Mutating a nanobody against a Streptomyces DUF397 protein

The target was a DUF397 domain-containing protein from Streptomyces: MKLFDVPSLWHVRLTGGGLVHVWADGYSIDGGCYVFDVLATASLEYQAGVAVTAKTPTDPERVCVAVARIPASAVEELHTAGIGPERSCDCSDD

The starting nanobody, numbered sequentially along its chain, was: QVQLVESGGGSVQAGGSLRLSCAASGSTSSISAVGWFRQAPGKEREGVAALIVATGTTYYADSVKGRFTVSLDNAKNTVYLQMNSLKPEDTALYYCAAKVLVPVSPTRVRPAVYWGQGTQVTVSA

Predicted starting complex, target first:
Amino acid sequence: MKLFDVPSLWHVRLTGGGLVHVWADGYSIDGGCYVFDVLATASLEYQAGVAVTAKTPTDPERVCVAVARIPASAVEELHTAGIGPERSCDCSDD
Amino acid sequence: QVQLVESGGGSVQAGGSLRLSCAASGSTSSISAVGWFRQAPGKEREGVAALIVATGTTYYADSVKGRFTVSLDNAKNTVYLQMNSLKPEDTALYYCAAKVLVPVSPTRVRPAVYWGQGTQVTVSA
Repeated sequence: MKLFDVPSLWHVRLTGGGLVHVWADGYSIDGGCYVFDVLATASLEYQAGVAVTAKTPTDPERVCVAVARIPASAVEELHTAGIGPERSCDCSDD
Repeated sequence: QVQLVESGGGSVQAGGSLRLSCAASGSTSSISAVGWFRQAPGKEREGVAALIVATGTTYYADSVKGRFTVSLDNAKNTVYLQMNSLKPEDTALYYCAAKVLVPVSPTRVRPAVYWGQGTQVTVSA
């Protein structure tokens, strides 16, 4: 379990041709934006100072926190690198 | 929907080597991380090794570091665990696992962990 606690790397290809790397556990589409989040432990006091996007029903100190918000109109395609020749990521930006 | 099938387990004497394989099929493009876990009788399942697909970065439990190597053959959709210098305490049921990014609704993607059936490794003194 702990070995899988590292967030996933998302490659977000922009309509203007750029590529953005986002480390996140997942995303939601909200208000016309992709909202990327991570599951984190935060005291109730510290939650007032961050953008909490979801709360767990069984642990009030385990919450999802937004780490990036990207307008959906700016996104051409997004993915993580997967397994297999069809999903080989060739997003070379350097 | 990801299916994981382990193979390569068996019996070996202490100091020996084994190579475990984990063939992945289904929605493999959604796999963001792969790893190996193990469970000995009467103990909790513990993480052994993991690989982050996007970067190739690897992580190991302290008890296996320097002896075990996790790797990925992307063309074959297969994850390997090379186990060297095996010890009796490595005896366990070894599970392949995959962290999969799942669309849980039209507007939300969340991670889930999929498990293989396990393959037995027995190391005799």

All structures and effects on binding are computed estimates and have not been tested experimentally.

R108L was predicted to be strongly unfavorable for binding. The binder's Arg108, in CDR3, had only grazed the target's Tyr27 and Ser28, and with leucine there the complex could not be modeled reliably. Such light contacts did not explain so large a loss, and the starting design was kept.

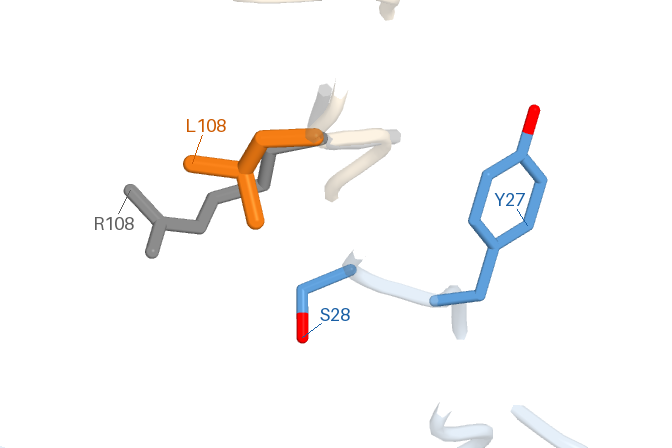
R108L beside the target's Tyr27 and Ser28, with the old side chain in gray, the new one in orange and target residues in blue. Each close-up shows one of several predicted models, with close polar atoms joined by dashes; the text follows the consensus of the predictions, so the two can differ.

Our model estimated that S32E+T107N+V109P greatly diminished binding, leaving no dependable pose. Ser32 in CDR1 had hydrogen-bonded to the target's Ser8, while Thr107 and Val109 in CDR3 had paired backbone to backbone with the target's Ile29 and Tyr27. Proline lacks an amide hydrogen and could have disrupted that pairing, although its effect was not isolated.

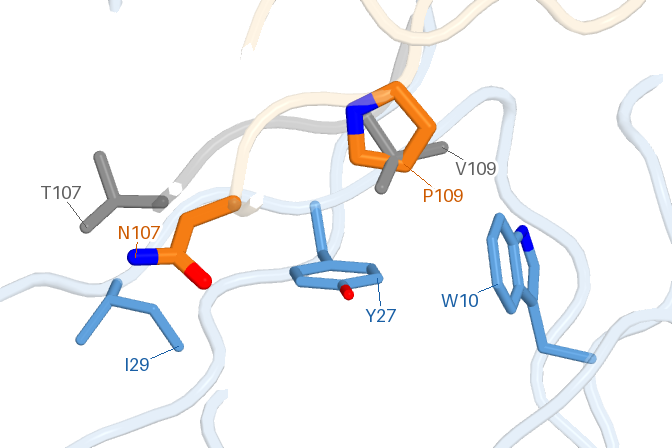
V109P and T107N with the target's Trp10, Tyr27 and Ile29.

The S29V+R108I+V109D variant was expected to bind far less tightly than the starting design, and its placement was uncertain. The binder's Ser29 and Arg108 had been peripheral, but Val109 had rested against the target's Trp10 and Tyr27. A charged aspartate was plausibly a poor partner for those aromatic rings.

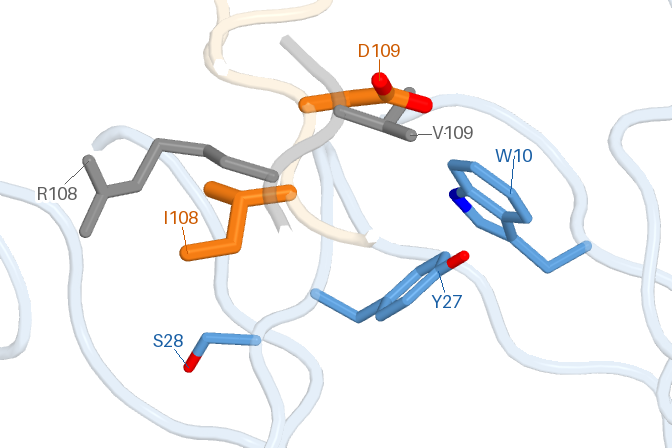
V109D and R108I with the target's Trp10, Tyr27 and Ser28.

With T55R+L101M+V109E, predicted affinity fell sharply and no reliable complex emerged. Thr55 in CDR2 had lain against the target's Trp23, and Leu101 in CDR3 against its Trp10 and Thr80. Bulky arginine at 55 or the acid replacing Val109 could each have fitted badly beside a tryptophan.

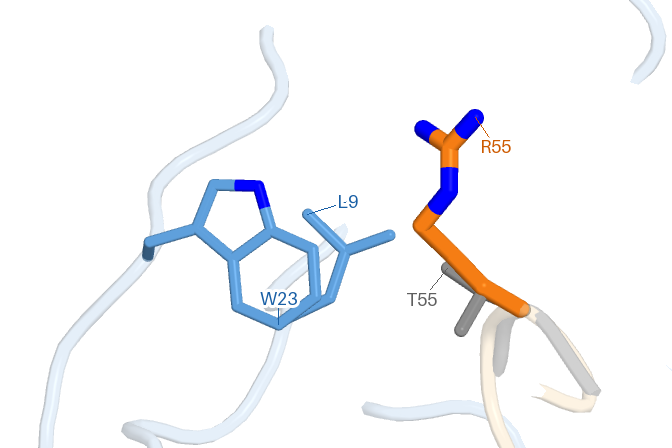
T55R near the target's Leu9 and Trp23, with the variant laid onto the earlier design's pose.

For I52V, computed binding held steady. Shortening this CDR2 side chain exchanged a contact with the target's Trp23 for one with its Val6, and the binder's Val53 lost touch with the target's Ala81. One nonpolar contact seemed to substitute for another, and the mutation was not carried forward.

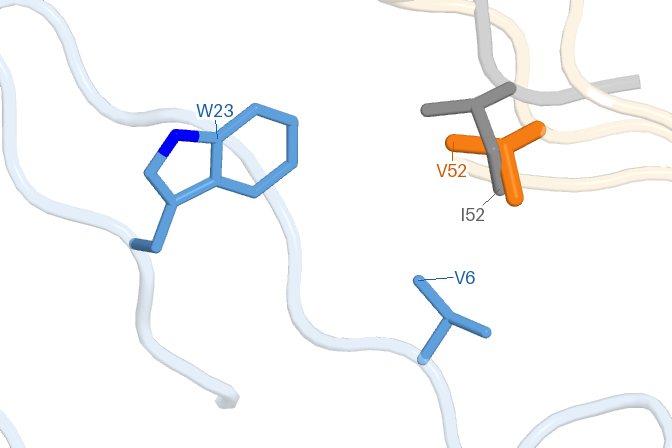
I52V with the target's Val6 and Trp23.

I31G+V34F+I52M was strongly unfavorable in the prediction, which gave no trustworthy pose. Glycine removed the CDR1 side chain that had leaned on the target's Ile83, and methionine altered the one beside the target's Trp23. The binder's Val34 had scarcely reached the target's Phe4 and Ile83, so phenylalanine there may instead have crowded the nanobody's own fold.

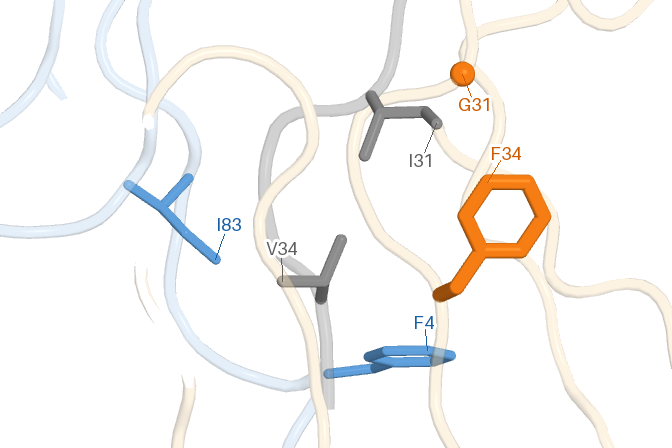
I31G and V34F with the target's Phe4 and Ile83.

Our model estimated that T28I+S29K+I52L left binding about unchanged. The pose shifted, and position 28 gave up its hydrogen bonds to the target's Ile83. The binder's Ile31 also left Ile83, and its Ser32 lost the bond to Ser8. In return, Lys29 met the target's Glu86, Leu52 met its Leu3 and Val6, and Ser30 bonded to its Thr80. These exchanges apparently balanced, and the starting design stayed.

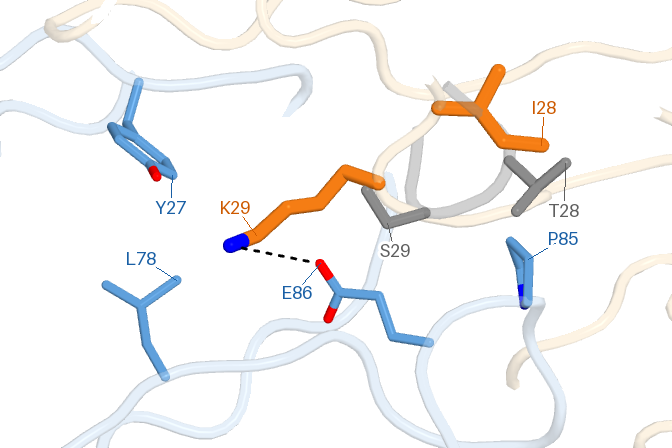
S29K and T28I with the target's Tyr27, Leu78, Pro85 and Glu86, with the old binder laid onto the new pose.

The G35K variant was predicted to bind much less tightly, and could not be placed with confidence. The binder's Gly35 had sat just within reach of the target's Phe4, a helix residue surrounded by the binder's Ala33, Phe37, Ala50 and Ala97. A long, charged lysine probably found no room in this nonpolar pocket.

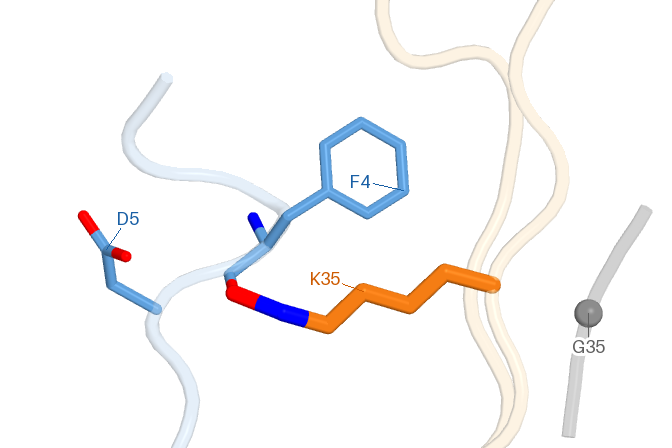
G35K with the target's Phe4 and Asp5.

As a result of S32G+G35A+Y59M, modeled affinity decreased. The binder's Ala35 gained contact with the target's Phe4, and Met59 in CDR2 reached its Leu3 as well as Val6, but Gly32 could not keep the hydrogen bond to its Ser8. Added nonpolar contact thus did not guarantee a gain, though no single mutation could be blamed.

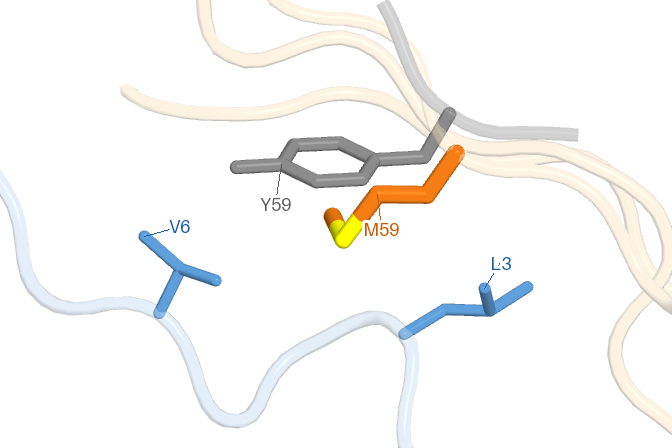
Y59M with the target's Leu3 and Val6.

With T28L+I31V+S32A, predicted binding stayed level and the starting design was retained. The binder's Leu28 and Val31 both remained against the target's Ile83, and the backbone pairing at 28 survived. The hydroxyl groups at 28 and 32 disappeared along with their hydrogen bonds, suggesting that these bonds were dispensable in this combination.

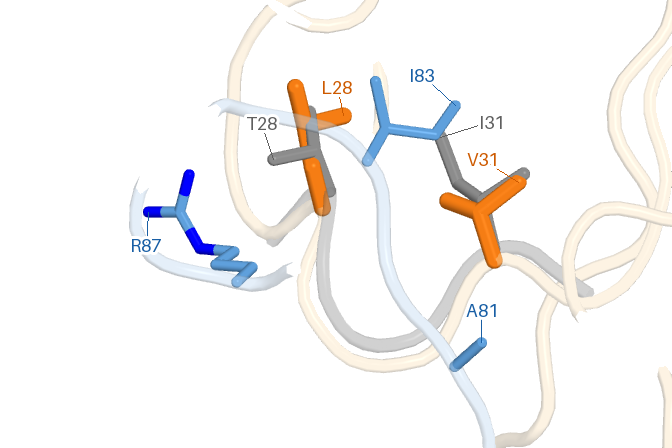
T28L and I31V with the target's Ala81, Ile83 and Arg87.

A33P+L101D+V113A was computed to be unfavorable, and the pose became uncertain. The binder's Ala33 and Val113 had both touched the target's Phe4, and Leu101 had lain on its Trp10 and Thr80. Proline and the shorter alanine may have loosened the pocket around Phe4, while the aspartate's own effect could not be separated.

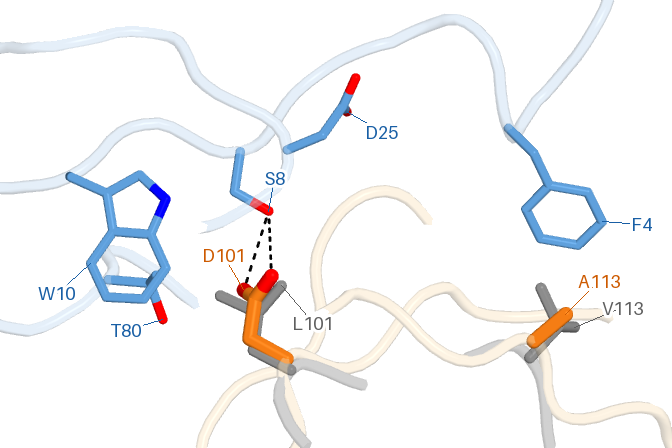
L101D and V113A with the target's Phe4, Ser8, Trp10, Asp25 and Thr80.

Our model estimated that I31R+K99V+V109Y severely weakened binding, with no reliable complex. Lys99 in CDR3 had lain along the target's Phe4 and hydrogen-bonded to the backbone of Phe4 and Val6, bonds that a valine side chain cannot make. Larger residues at 31 and 109 may also have disturbed the fit against the target's Ile83, Trp10 and Tyr27.

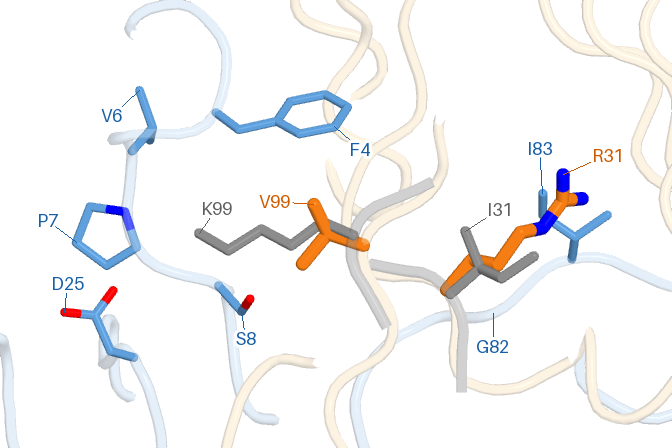
K99V and I31R with the target's Phe4, Val6, Pro7, Ser8, Asp25, Gly82 and Ile83, with the variant laid onto the earlier design's pose.

The I31L variant was expected to bind less tightly than the starting design. Leucine left the target's Ile83 and only brushed its Arg87, and the binder's Thr28 lost its hold on Ile83 too. A new contact between the binder's Ala54 and the target's Ala81 apparently did not compensate. In this setting, moving a side-chain branch seemed enough to unsettle CDR1.

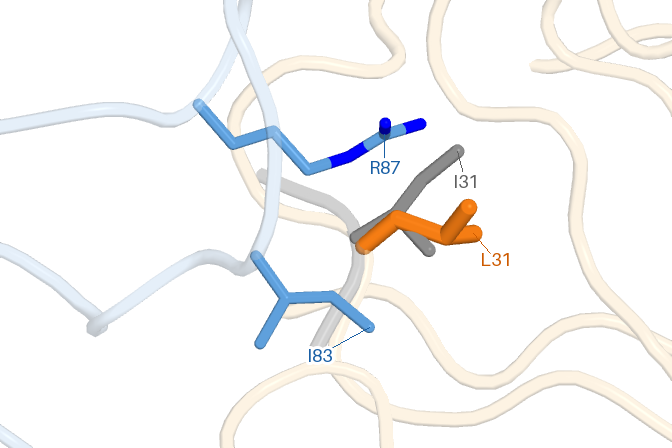
I31L with the target's Ile83 and Arg87.

As a result of Y59G, predicted affinity increased, making this the best design so far. The binder's Tyr59 had rested on the target's Val6, whereas glycine only skimmed its Met1 and Leu3. The binder's Val53 also lost contact with the target's Ala81. These losses did not explain the gain, although removing the ring may have eased crowding near the target's N-terminal helix.

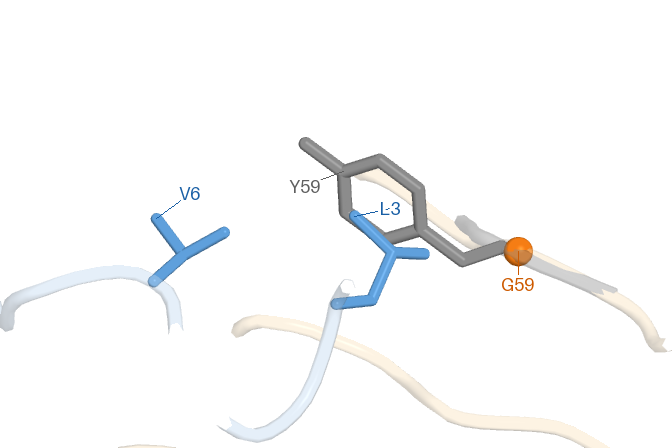
Y59G with the target's Leu3 and Val6.

With S30R+I31F+L101D added to Y59G, computed binding improved, and all three mutations were carried forward. Where Ser30 had made no stable contact, Arg30 lay against the target's Thr80 and hydrogen-bonded to its Gly82 backbone. Asp101 kept leucine's contacts with the target's Trp10 and Thr80 and added a hydrogen bond to its Ser8. Together these may have outweighed a looser hold on the target's Ile83, which Phe31 scarcely touched and Thr28 released.

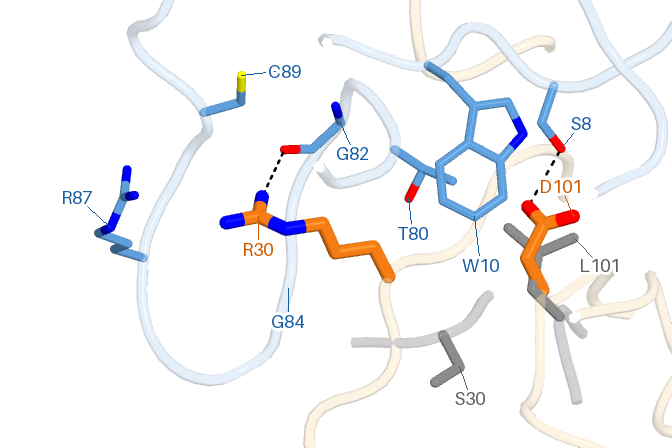
L101D and S30R with the target's Ser8, Trp10, Thr80, Gly82, Gly84, Arg87 and Cys89.

R30S+A33L+L51F was predicted to be unfavorable relative to the best design so far and was dropped. Restoring serine at 30 removed the hydrogen bond to the target's Gly82 and most of the contact with its Thr80. The binder's Leu33 still touched the target's Phe4, while Phe51 made no lasting contact. The result was consistent with a useful Arg30, but crowding by either larger residue could also have contributed.

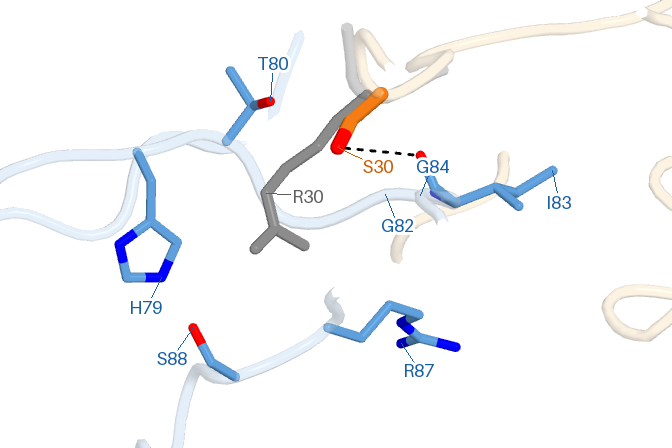
R30S with the target's His79, Thr80, Gly82, Ile83, Gly84, Arg87 and Ser88.

Our model estimated that S32D did not appreciably change binding, so it was not adopted. Aspartate kept serine's hydrogen bond to the target's Ser8 and added one to its Thr80, while the binder's Arg30 reached the target's His79. The cost of stripping water from a carboxylate may have offset the extra bonding.

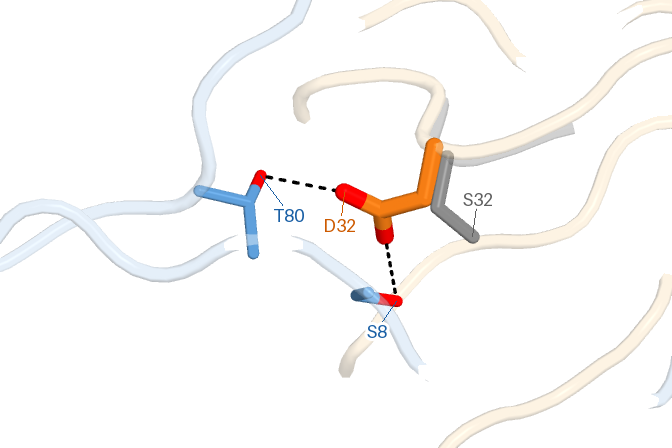
S32D with the target's Ser8 and Thr80.

The F31L+S32D+R108L variant was predicted to bind more tightly than the best design so far and replaced it. Unlike Phe31, Leu31 settled against the target's Ile83 and paired with its backbone. Asp32 hydrogen-bonded to the target's Ser8, Thr80 and Gly82 backbone, and Leu108 touched its Ser28 as arginine had. Alone on earlier designs, each leucine had lowered predicted binding and the aspartate had been neutral, so the gain probably depended on their new surroundings.

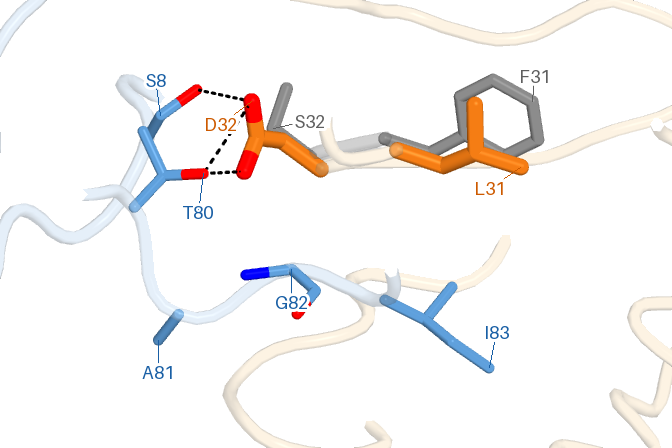
S32D and F31L with the target's Ser8, Thr80, Ala81, Gly82 and Ile83.

This was the best design overall, with a confidently modeled interface and far better predicted binding than the start. It carried S30R+I31L+S32D+Y59G+L101D+R108L: QVQLVESGGGSVQAGGSLRLSCAASGSTSRLDAVGWFRQAPGKEREGVAALIVATGTTGYADSVKGRFTVSLDNAKNTVYLQMNSLKPEDTALYYCAAKVDVPVSPTLVRPAVYWGQGTQVTVSA

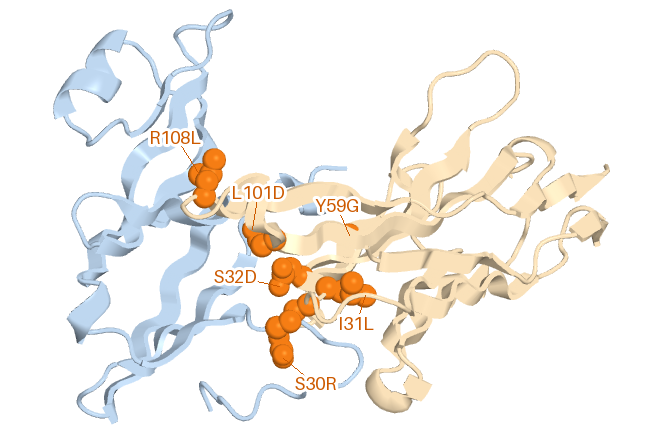
The final complex, with the target in pale blue, the binder in pale orange and side chains that differ from the start as orange spheres.

Overall, the predictions favored a nonpolar pocket for the target's Phe4, lined by the binder's Ala33, Phe37, Ala50, Ala97 and Val113, with Lys99 bonding to the nearby target backbone. They favored glycine over lysine at 35 and over tyrosine at 59. Binder position 52 accepted isoleucine or valine near the target's Val6 and Trp23.

In CDR3, the favored designs kept Thr107 and Val109 paired with the backbone of the target's Ile29 and Tyr27, and Arg110 in a salt bridge with its Asp37. Every design that replaced Val109 with proline, an acid or tyrosine fared far worse, though always alongside other mutations.

Around the target's Ser8 and its stretch from Thr80 to Ile83, the predictions favored a set of residues: arginine at 30 reaching the Gly82 backbone, leucine at 31 against Ile83, and aspartates at 32 and 101 accepting hydrogen bonds from hydroxyl groups. They argued against putting bulk or charge into the Phe4 pocket, and against introducing leucine at 31 or 108 into the starting design on its own.